Side-chain substitutions in a nanobody against an NlpC/P60 protein

The starting design is a nanobody whose three binding loops, CDR1 to CDR3, rest on helices and loops of a gammaproteobacterial NlpC/P60 domain-containing protein. All structures and binding outcomes here are computer predictions, not measurements.

Target sequence: MTRQILCALALLTLAGCASTGGSLQKPTPVTSRGDAVDLTERQTVHSILMDQYAKWKGTPHRMGGMSQNGVDCSGLVHRTFLARLGHDIPRTTRRQATVGRTISRDQLRPGDLVFFKTGYKTRHVGIYTGDQQFFHVSSSQGVSLSNLNNRYWASNYWHSRRLSGD

Starting nanobody: EVQLQESGGGLVQAGGSLRLSCAASGRTSSIVAMGWFRQAPGKEREFVAEIRLIGGSTYYADSVKGRFTISRDNAKNTVYLQMNSLKPEDTAVYYCAALLLYKSGYDYWGQGTQVTVSS

Folding the sequences together gives this model.
């Protein structure tokens, strides 16, 4: 004897597309020189980033650092964008995480910022250089080139941002 | 070529103040930032302060925050370092430096000016 089959009609959940009310954050402003490098020029940006890495490779990690005597992750990003590329981006990881627009990992190009959650309340940033690689400051290795497919970096990946262009 | 000349160093008692100046000349249009570094005897040169020439934002080493102020005078291509509440550990040769567009880091430096803070 079947009992109760009444449940077949429920419902229309109106699933609310109610979650569409999320707040839009304004991107953090970026000031650029008129002669700044065009970030859409992929090969040019790649070559500049690889040259910067070669010149800074092994620079030790130092909180608050901005020089080849010691630099932190957002300091390296800031220095590279300001000097090599002509884009004056924010100094801190927190503010760098909100520049430009969000880019999915499969749409990365050289010059996109990649962000990671590397500990309790700890955030990390690097610059995507192409070929699944990113340029950053490792707390243990200093200025390094690492791979997004590495288990540690892949598992800690947070999001990516693109400053300008499509 | 960029040339940098510092001035304003000297001897000062602890708690005192001093103002350093750095005049830039030559091909200054490609300068994107100017900064101050210092080197005490037997130590590595360390960052002190930076001012970015577009937008004017500033950055300071933690050891000098709240005591030192970097500023600029665009009409004279000059940056200043106002140093207040000086301590003996601020004793060093102070160097002005320029960060140029398309360069990897600070490549142009002044000859330095001595700051000595006596107790």
């Amino acid at each position: 004897m079947t009992r109760q089959i009444l449940c077949a009609l429920a419902l229309l959940t109106l699933a609310g597309c109610a979650s569409t009310g999320g707040s839009l954050q304004k991107p953090t402003p970026v000031t650029s020189r008129g002669d700044a490098v065009d970030l859409t020029e992929r090969q040019t940006v790649h070559s500049i980033l690889m040259d910067q890495y070669a010149k800074w490779k092994g620079t030790p990690h130092r909180m608050g650092g901005m020089s080849q005597n010691g630099v932190d992750c957002s300091g390296l990003v800031h220095r590279t964008f300001l000097a090599r590329l002509g884009h004056d981006i924010p100094r801190t990881t927190r503010r760098q995480a909100t520049v430009g627009r969000t880019i999915s990992r499969d749409q990365l190009r050289p010059g996109d910022l990649v962000f990671f959650k590397t500990g309790y309340k700890t955030r990390h940033v690097g610059i995507y250089t192409g070929d699944q690689q990113f340029f950053h400051v490792s707390s243990s290795q200093g200025v390094s080139l690492s791979n997004l497919n590495n288990r540690y970096w892949a598992s800690n990946y947070w999001h990516s941002r693109r400053l300008s262009g499509d | 070529e960029v040339q940098l000349q510092e001035s304003g160093g000297g001897l000062v008692q602890a708690g005192g103040s001093l103002r350093l100046s750095c005049a830039a000349s030559g091909r200054t249009s490609s300068i994107v930032a100017m900064g101050w570094f210092r080197q005490a005897p037997g130590k590595e040169r360390e960052f002190v302060a930076e001012i970015r020439l577009i937008g004017g934002s500033t950055y300071y080493a933690d050891s000098v925050k709240g005591r030192f102020t970097i500023s600029r005078d665009n009409a004279k291509n000059t940056v200043y370092l106002q140093m207040n509440s000086l301590k003996p550990e601020d004793t060093a040769v102070y160097y002005c430096a320029a960060l140029l567009l398309y360069k990897s880091g600070y490549d142009y430096w002044g000859q330095g000016t001595q700051v000595t803070v006596s107790s």

Residues are numbered sequentially along each chain, not by an antibody scheme. CDR1 meets target Arg33. In CDR2, Glu50 and Arg52 form salt bridges with target Arg79 and Asp88, respectively. CDR3 lies across the target's helices and reaches its Asp35. This design is the first reference, and any variant that improves on the reference replaces it.

Binder Gly55 in CDR2 has no stable contact with the target. What does Gly55Ser do? The modelled interaction gets stronger, and this variant becomes the reference. Ser55 hydrogen-bonds to target Asp88, while binder Arg52 leaves target Leu82 and nears Arg79. The gain probably comes from placing a small hydroxyl beside a carboxylate.

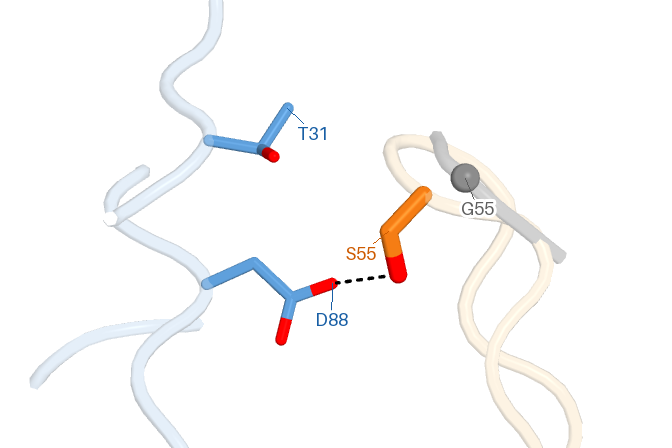
Gly55Ser beside target Thr31 and Asp88, with the old residue gray, the new one orange and the target's residues blue. The close-ups each come from a single predicted structure, whose polar contacts are dashed; some don't hold up in repeat predictions, and the text doesn't count them.

Binder Arg52 touches target His78 and Asp88, close to Arg79 and Arg91, while binder Ser104 touches target Lys55 and hydrogen-bonds through its backbone to Gln52 and Trp56. How does Arg52Asn with Ser104Ala fare? The pair strengthens the modelled interaction, and both are kept. Asn52 hydrogen-bonds to target Asp88, Ala104 preserves serine's contacts, and binder Ile54 gains target Leu82. Relief of repulsion between arginines is plausible, though neither substitution is tested alone.

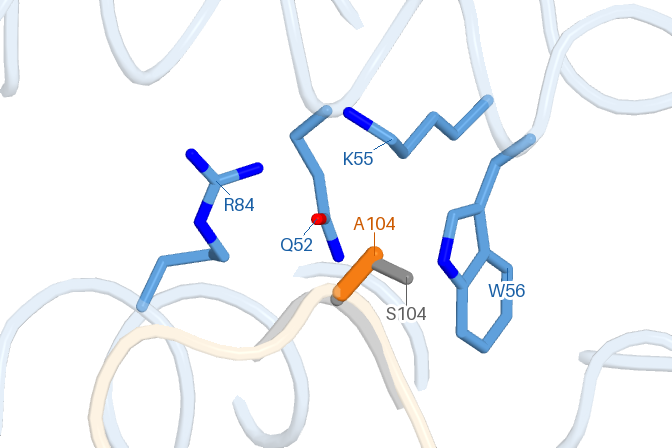
Ser104Ala with target Gln52, Lys55, Trp56 and Arg84.

Leu99 in CDR3 rests against target Arg79, Leu82 and Ala83. What follows from Leu99Trp? The modelled interaction gets much weaker, so leucine stays. Tryptophan trades target Leu82 for Trp56, and binder Ala104 loses its hydrogen bond to target Gln52. The large ring may push the loop out of position.

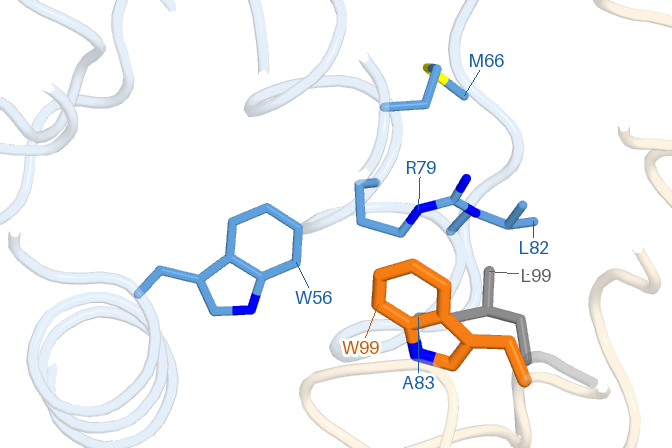
Leu99Trp among target Trp56, Arg79, Leu82 and Ala83.

In CDR1, Ile31 grazes target Arg33, and Val32 sits against target Arg33 and Leu82. What happens with Ile31Tyr and Val32Ala? The result is a weaker modelled interaction, and neither is kept. Tyr31 finds no lasting partner, Ala32 scarcely reaches target Leu82, and binder Ser29 and Ile54 lose contacts, despite gains elsewhere. Valine's branched side chain may help seat this region, but its effect is not isolated.

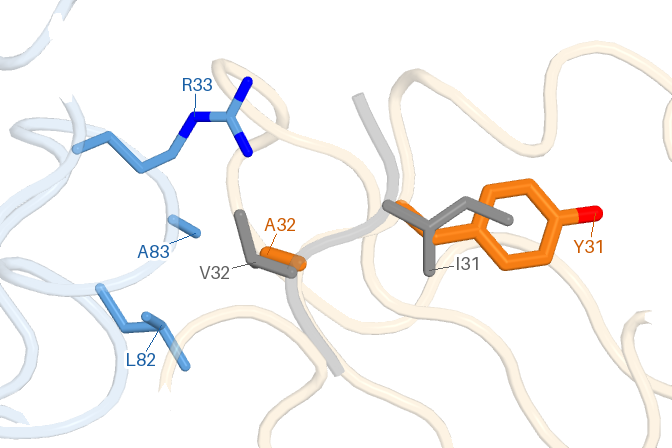
Ile31Tyr and Val32Ala near target Arg33, Leu82 and Ala83.

Binder Leu99 lies on the target's Arg79 helix, and binder Tyr102 hydrogen-bonds to the backbone of target Asp35 and, through its own backbone, to Ala83 and Arg84. What do Leu99Phe and Tyr102Lys do together? They greatly weaken the modelled interaction and are dropped. No reliable bound arrangement emerges, so contacts cannot explain the loss.

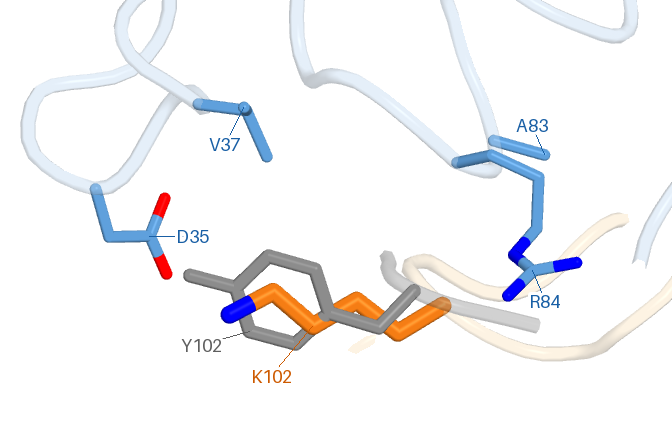
Tyr102Lys with target Asp35, Val37, Ala83 and Arg84.

Tyr59 in CDR2 leans on target Met66 and Arg91, while Tyr106 in CDR3 brushes target Arg79. How does Tyr59Arg with Tyr106Arg compare? Its modelled interaction is far weaker, and the reference stands. The nanobody cannot be placed with confidence, so repulsion from the target's arginines is only a possible explanation.

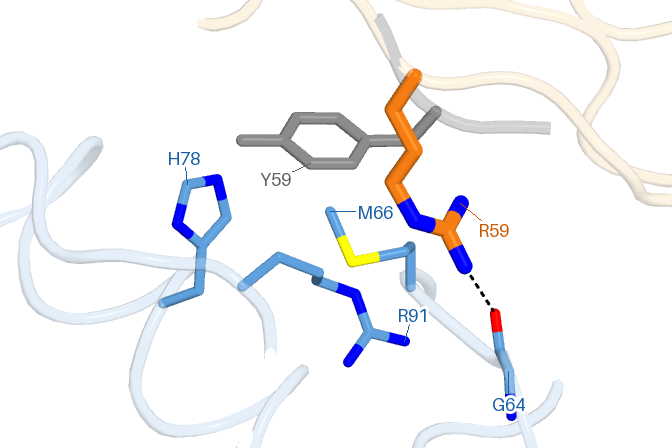
Tyr59Arg with target Met66, His78 and Arg91.

Binder Tyr102 links target Asp35, Ala83 and Arg84. What is the effect of Tyr102Asp? The modelled interaction weakens sharply, so tyrosine remains. Aspartate keeps only the backbone bond to target Ala83, and binder Ser29 and Leu101 lose their hold on target Arg33 and Asp35, respectively. The side chain is probably too short to span the gap.

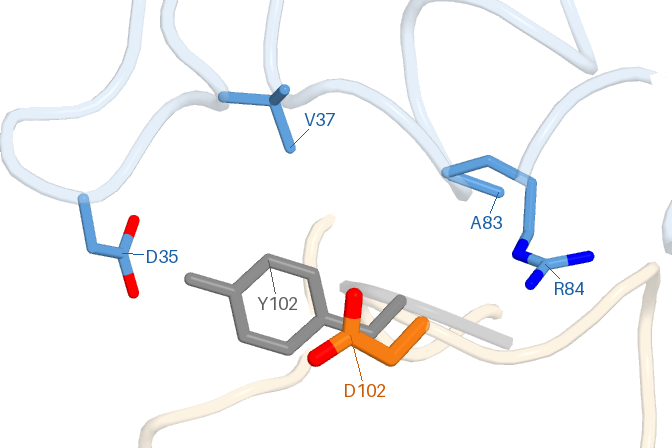
Tyr102Asp beside target Asp35, Val37, Ala83 and Arg84.

With binder Leu99 against target Arg79, Leu82 and Ala83, and binder Tyr102 bonded to target Asp35, Ala83 and Arg84, what comes of Leu99Ile and Tyr102Trp? The modelled interaction becomes much weaker, and both are discarded. Ile99 loses target Leu82. Trp102 touches target Asp35, Val37, Arg84 and Leu85 but lacks the hydrogen bond to Asp35, and binder Ser29 and Leu101 again lose contacts. Broader packing may not replace tyrosine's hydroxyl, although isoleucine could share the blame.

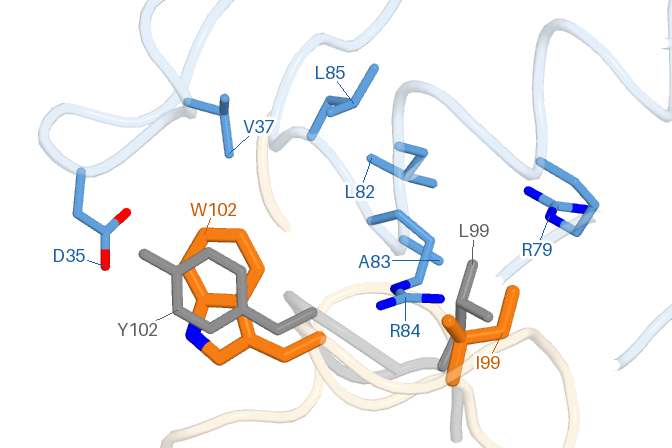
Leu99Ile and Tyr102Trp with target Asp35, Val37, Arg79, Leu82 and Arg84.

What does Tyr102Asn do at the binder position that bridges target Asp35, Ala83 and Arg84? It makes the modelled interaction far weaker and is not kept. Asparagine retains just the backbone bond to target Ala83, while binder Ser29, Ile54 and Leu101 shed contacts. Since a neutral amide fares like aspartate, lost reach and aromatic shape seem likelier causes than charge.

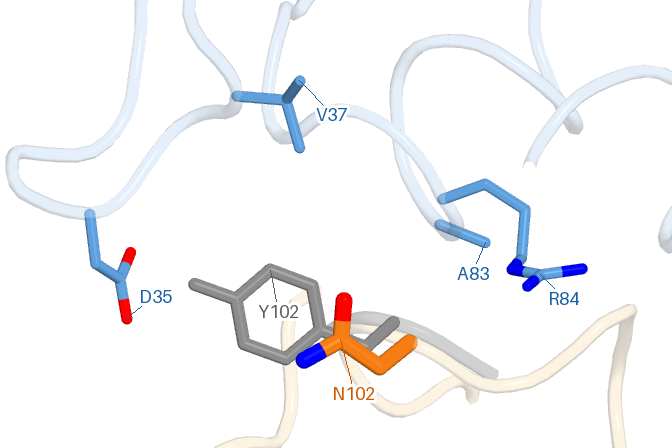
Tyr102Asn near target Asp35, Val37, Ala83 and Arg84.

Binder Asn52 hydrogen-bonds to target Asp88, and binder Tyr106 lightly touches target Arg79. Where do Asn52Arg and Tyr106Trp lead? The modelled interaction gets weaker, leaving the reference in place. Trp106 hydrogen-bonds to the backbone of target Met66 and meets Ser67. Arg52 touches target His78 and Asp88 but loses the hydrogen bond and sits near target Arg79 and Arg91. Charge repulsion again fits, though the pairing prevents a firm assignment.

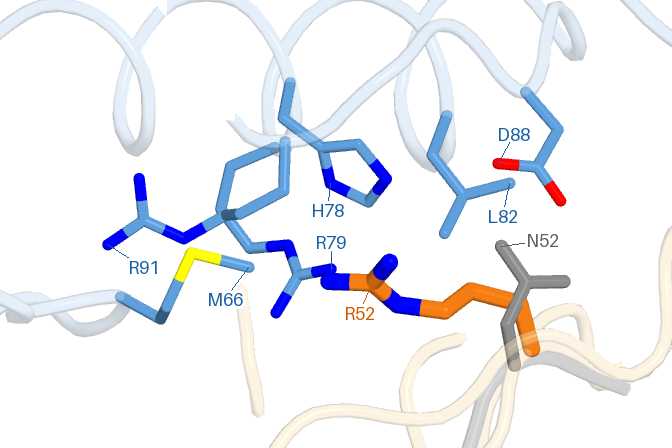
Asn52Arg among target His78, Arg79, Asp88 and Arg91.

The backbone of binder Ser29 hydrogen-bonds to target Arg33, and binder Leu99 contacts target Arg79, Leu82 and Ala83. What happens with Ser29Phe and Leu99Ala? The modelled interaction grows stronger, and both join the reference. Phe29 keeps the backbone bond, while Ala99 only skims target Arg79 and Ala83. Binder Val32 gains target Ala83, and binder Arg45 and Glu50 gain hydrogen bonds to target Arg62 and His78, respectively, though binder Tyr59 and Leu101 lose some packing. Less bulk at 99 may let the nanobody settle differently, but either substitution could be responsible.

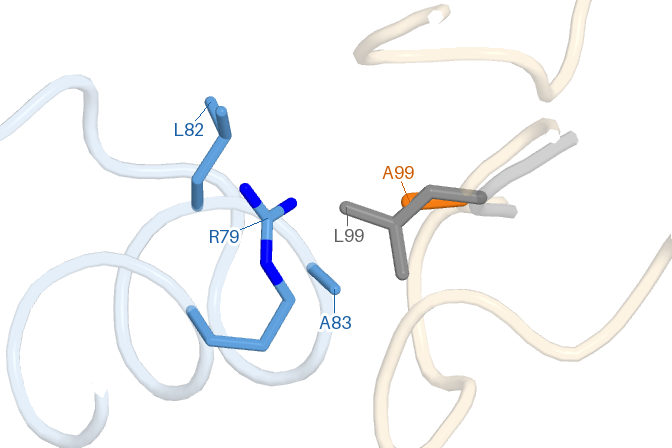
Leu99Ala facing target Arg79, Leu82 and Ala83.

Binder Ala104 contacts target Gln52, Lys55 and Trp56, and its neighbor Gly105 grazes target Trp56, Arg79 and Ala83. How do Ala104Phe and Gly105Arg fare? They give a far weaker modelled interaction and are set aside. With no dependable placement to inspect, crowding of this CDR3 segment against the helices remains a guess.

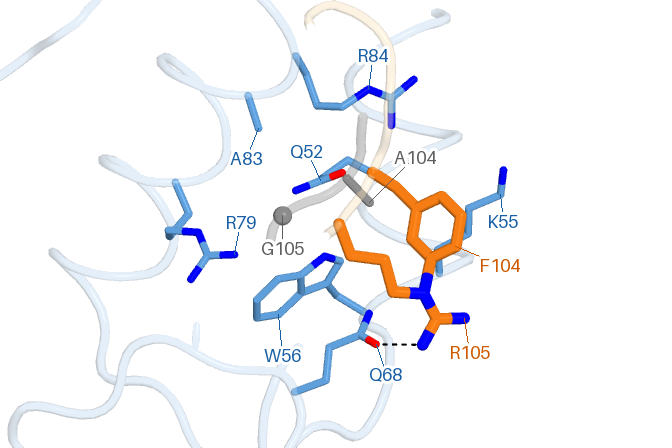
Ala104Phe and Gly105Arg with target Gln52, Lys55, Trp56 and Arg79.

Binder Tyr59 now lies against target His78 and Arg91. What does Tyr59Glu bring? The modelled interaction is essentially unchanged, so the reference keeps tyrosine. Glutamate touches target Arg91 but not His78, and binder Ile54 picks up target Ser32. Attraction to the arginine may offset the lost ring packing.

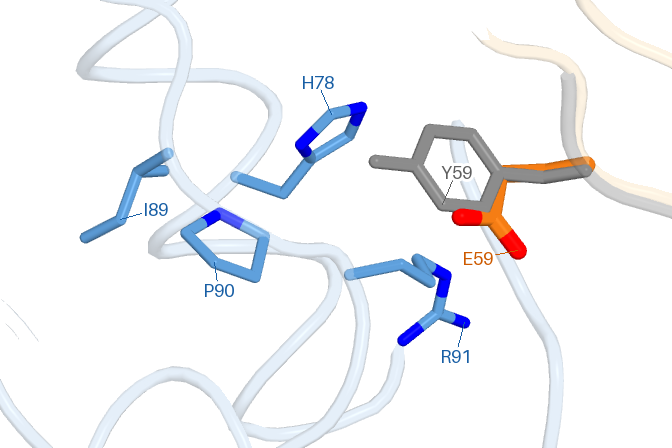
Tyr59Glu beside target His78, Pro90 and Arg91.

In CDR1, the Phe29 backbone bonds to target Arg33, and binder Ala33 just reaches target Arg79 and Leu82. What results from Phe29Gln with Ala33Val? The modelled interaction weakens greatly, and neither is retained. Val33 presses on target Arg79, Gln29 loses the backbone bond, and the nanobody shifts, costing framework contacts with target Arg62 and Met66. Valine may act as a wedge, though glutamine's part cannot be separated.

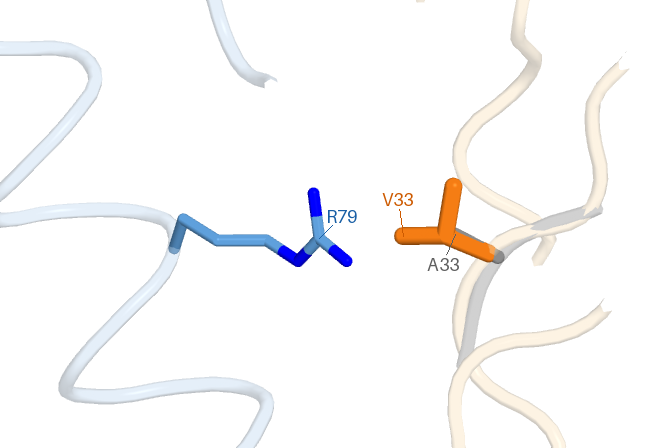
Ala33Val beside target Arg79, with the old binder overlaid on the new pose.

Binder Ile54 nestles against target Thr31, Arg33 and Leu82, while binder Gly105 skims target Trp56, Arg79 and Ala83. What do Ile54Met and Gly105Ala do? The modelled interaction gets much weaker, and the reference holds. Met54 adds target Ser32 and Asp88, and Ala105 meets target Trp56 and Gln68, but binder Arg45 loses its backbone bond to target Arg62. These contacts do not clearly explain so large a loss.

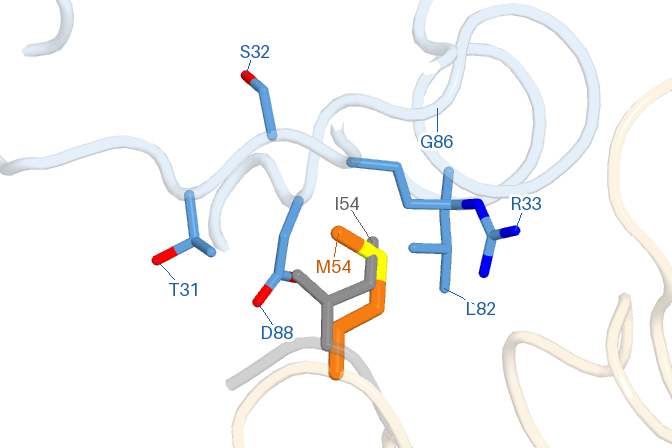
Ile54Met among target Thr31, Ser32, Arg33, Leu82 and Asp88.

The best design carries Ser29Phe, Arg52Asn, Gly55Ser, Leu99Ala and Ser104Ala. Its interface is confidently predicted, and its modelled interaction is far stronger than the starting design's.

Final nanobody: EVQLQESGGGLVQAGGSLRLSCAASGRTFSIVAMGWFRQAPGKEREFVAEINLISGSTYYADSVKGRFTISRDNAKNTVYLQMNSLKPEDTAVYYCAAALLYKAGYDYWGQGTQVTVSS

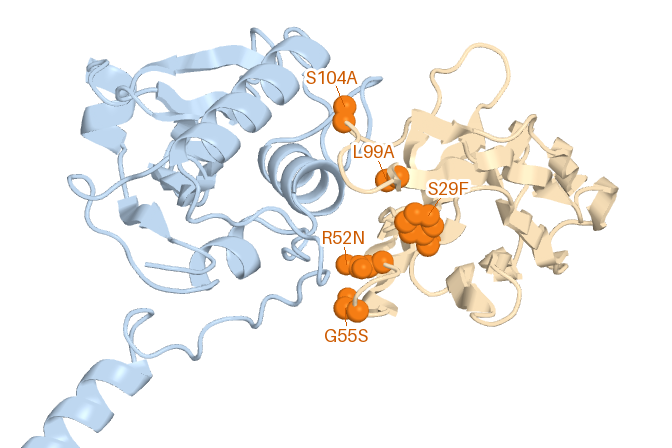
The final complex, with the target pale blue, the binder pale orange and the substituted side chains as orange spheres.

Against this target, the predictions favor tyrosine at binder position 102, long enough to reach target Asp35 while its backbone holds Ala83 and Arg84. They favor small, neutral hydrogen-bonding residues beside target Asp88: serine at binder 55 and, less certainly, asparagine at 52. Binder Val32 and Ile54 supply branched hydrophobic packing against target Arg33 and Leu82. Binder Glu50 pairs with target Arg79, and framework Phe37, Glu44, Arg45 and Phe47 cover the target loop from Arg62 to Ser67, although these positions are never varied. Binder position 59 accepts tyrosine or glutamate.

The predictions also lean toward small residues facing the helices, with alanine at binder 33, 99 and 104 and glycine at 105, mostly on evidence from paired substitutions. They disfavor tryptophan at 99, short polar side chains at 102 and, probably, added positive charge near target Arg79 and Arg91.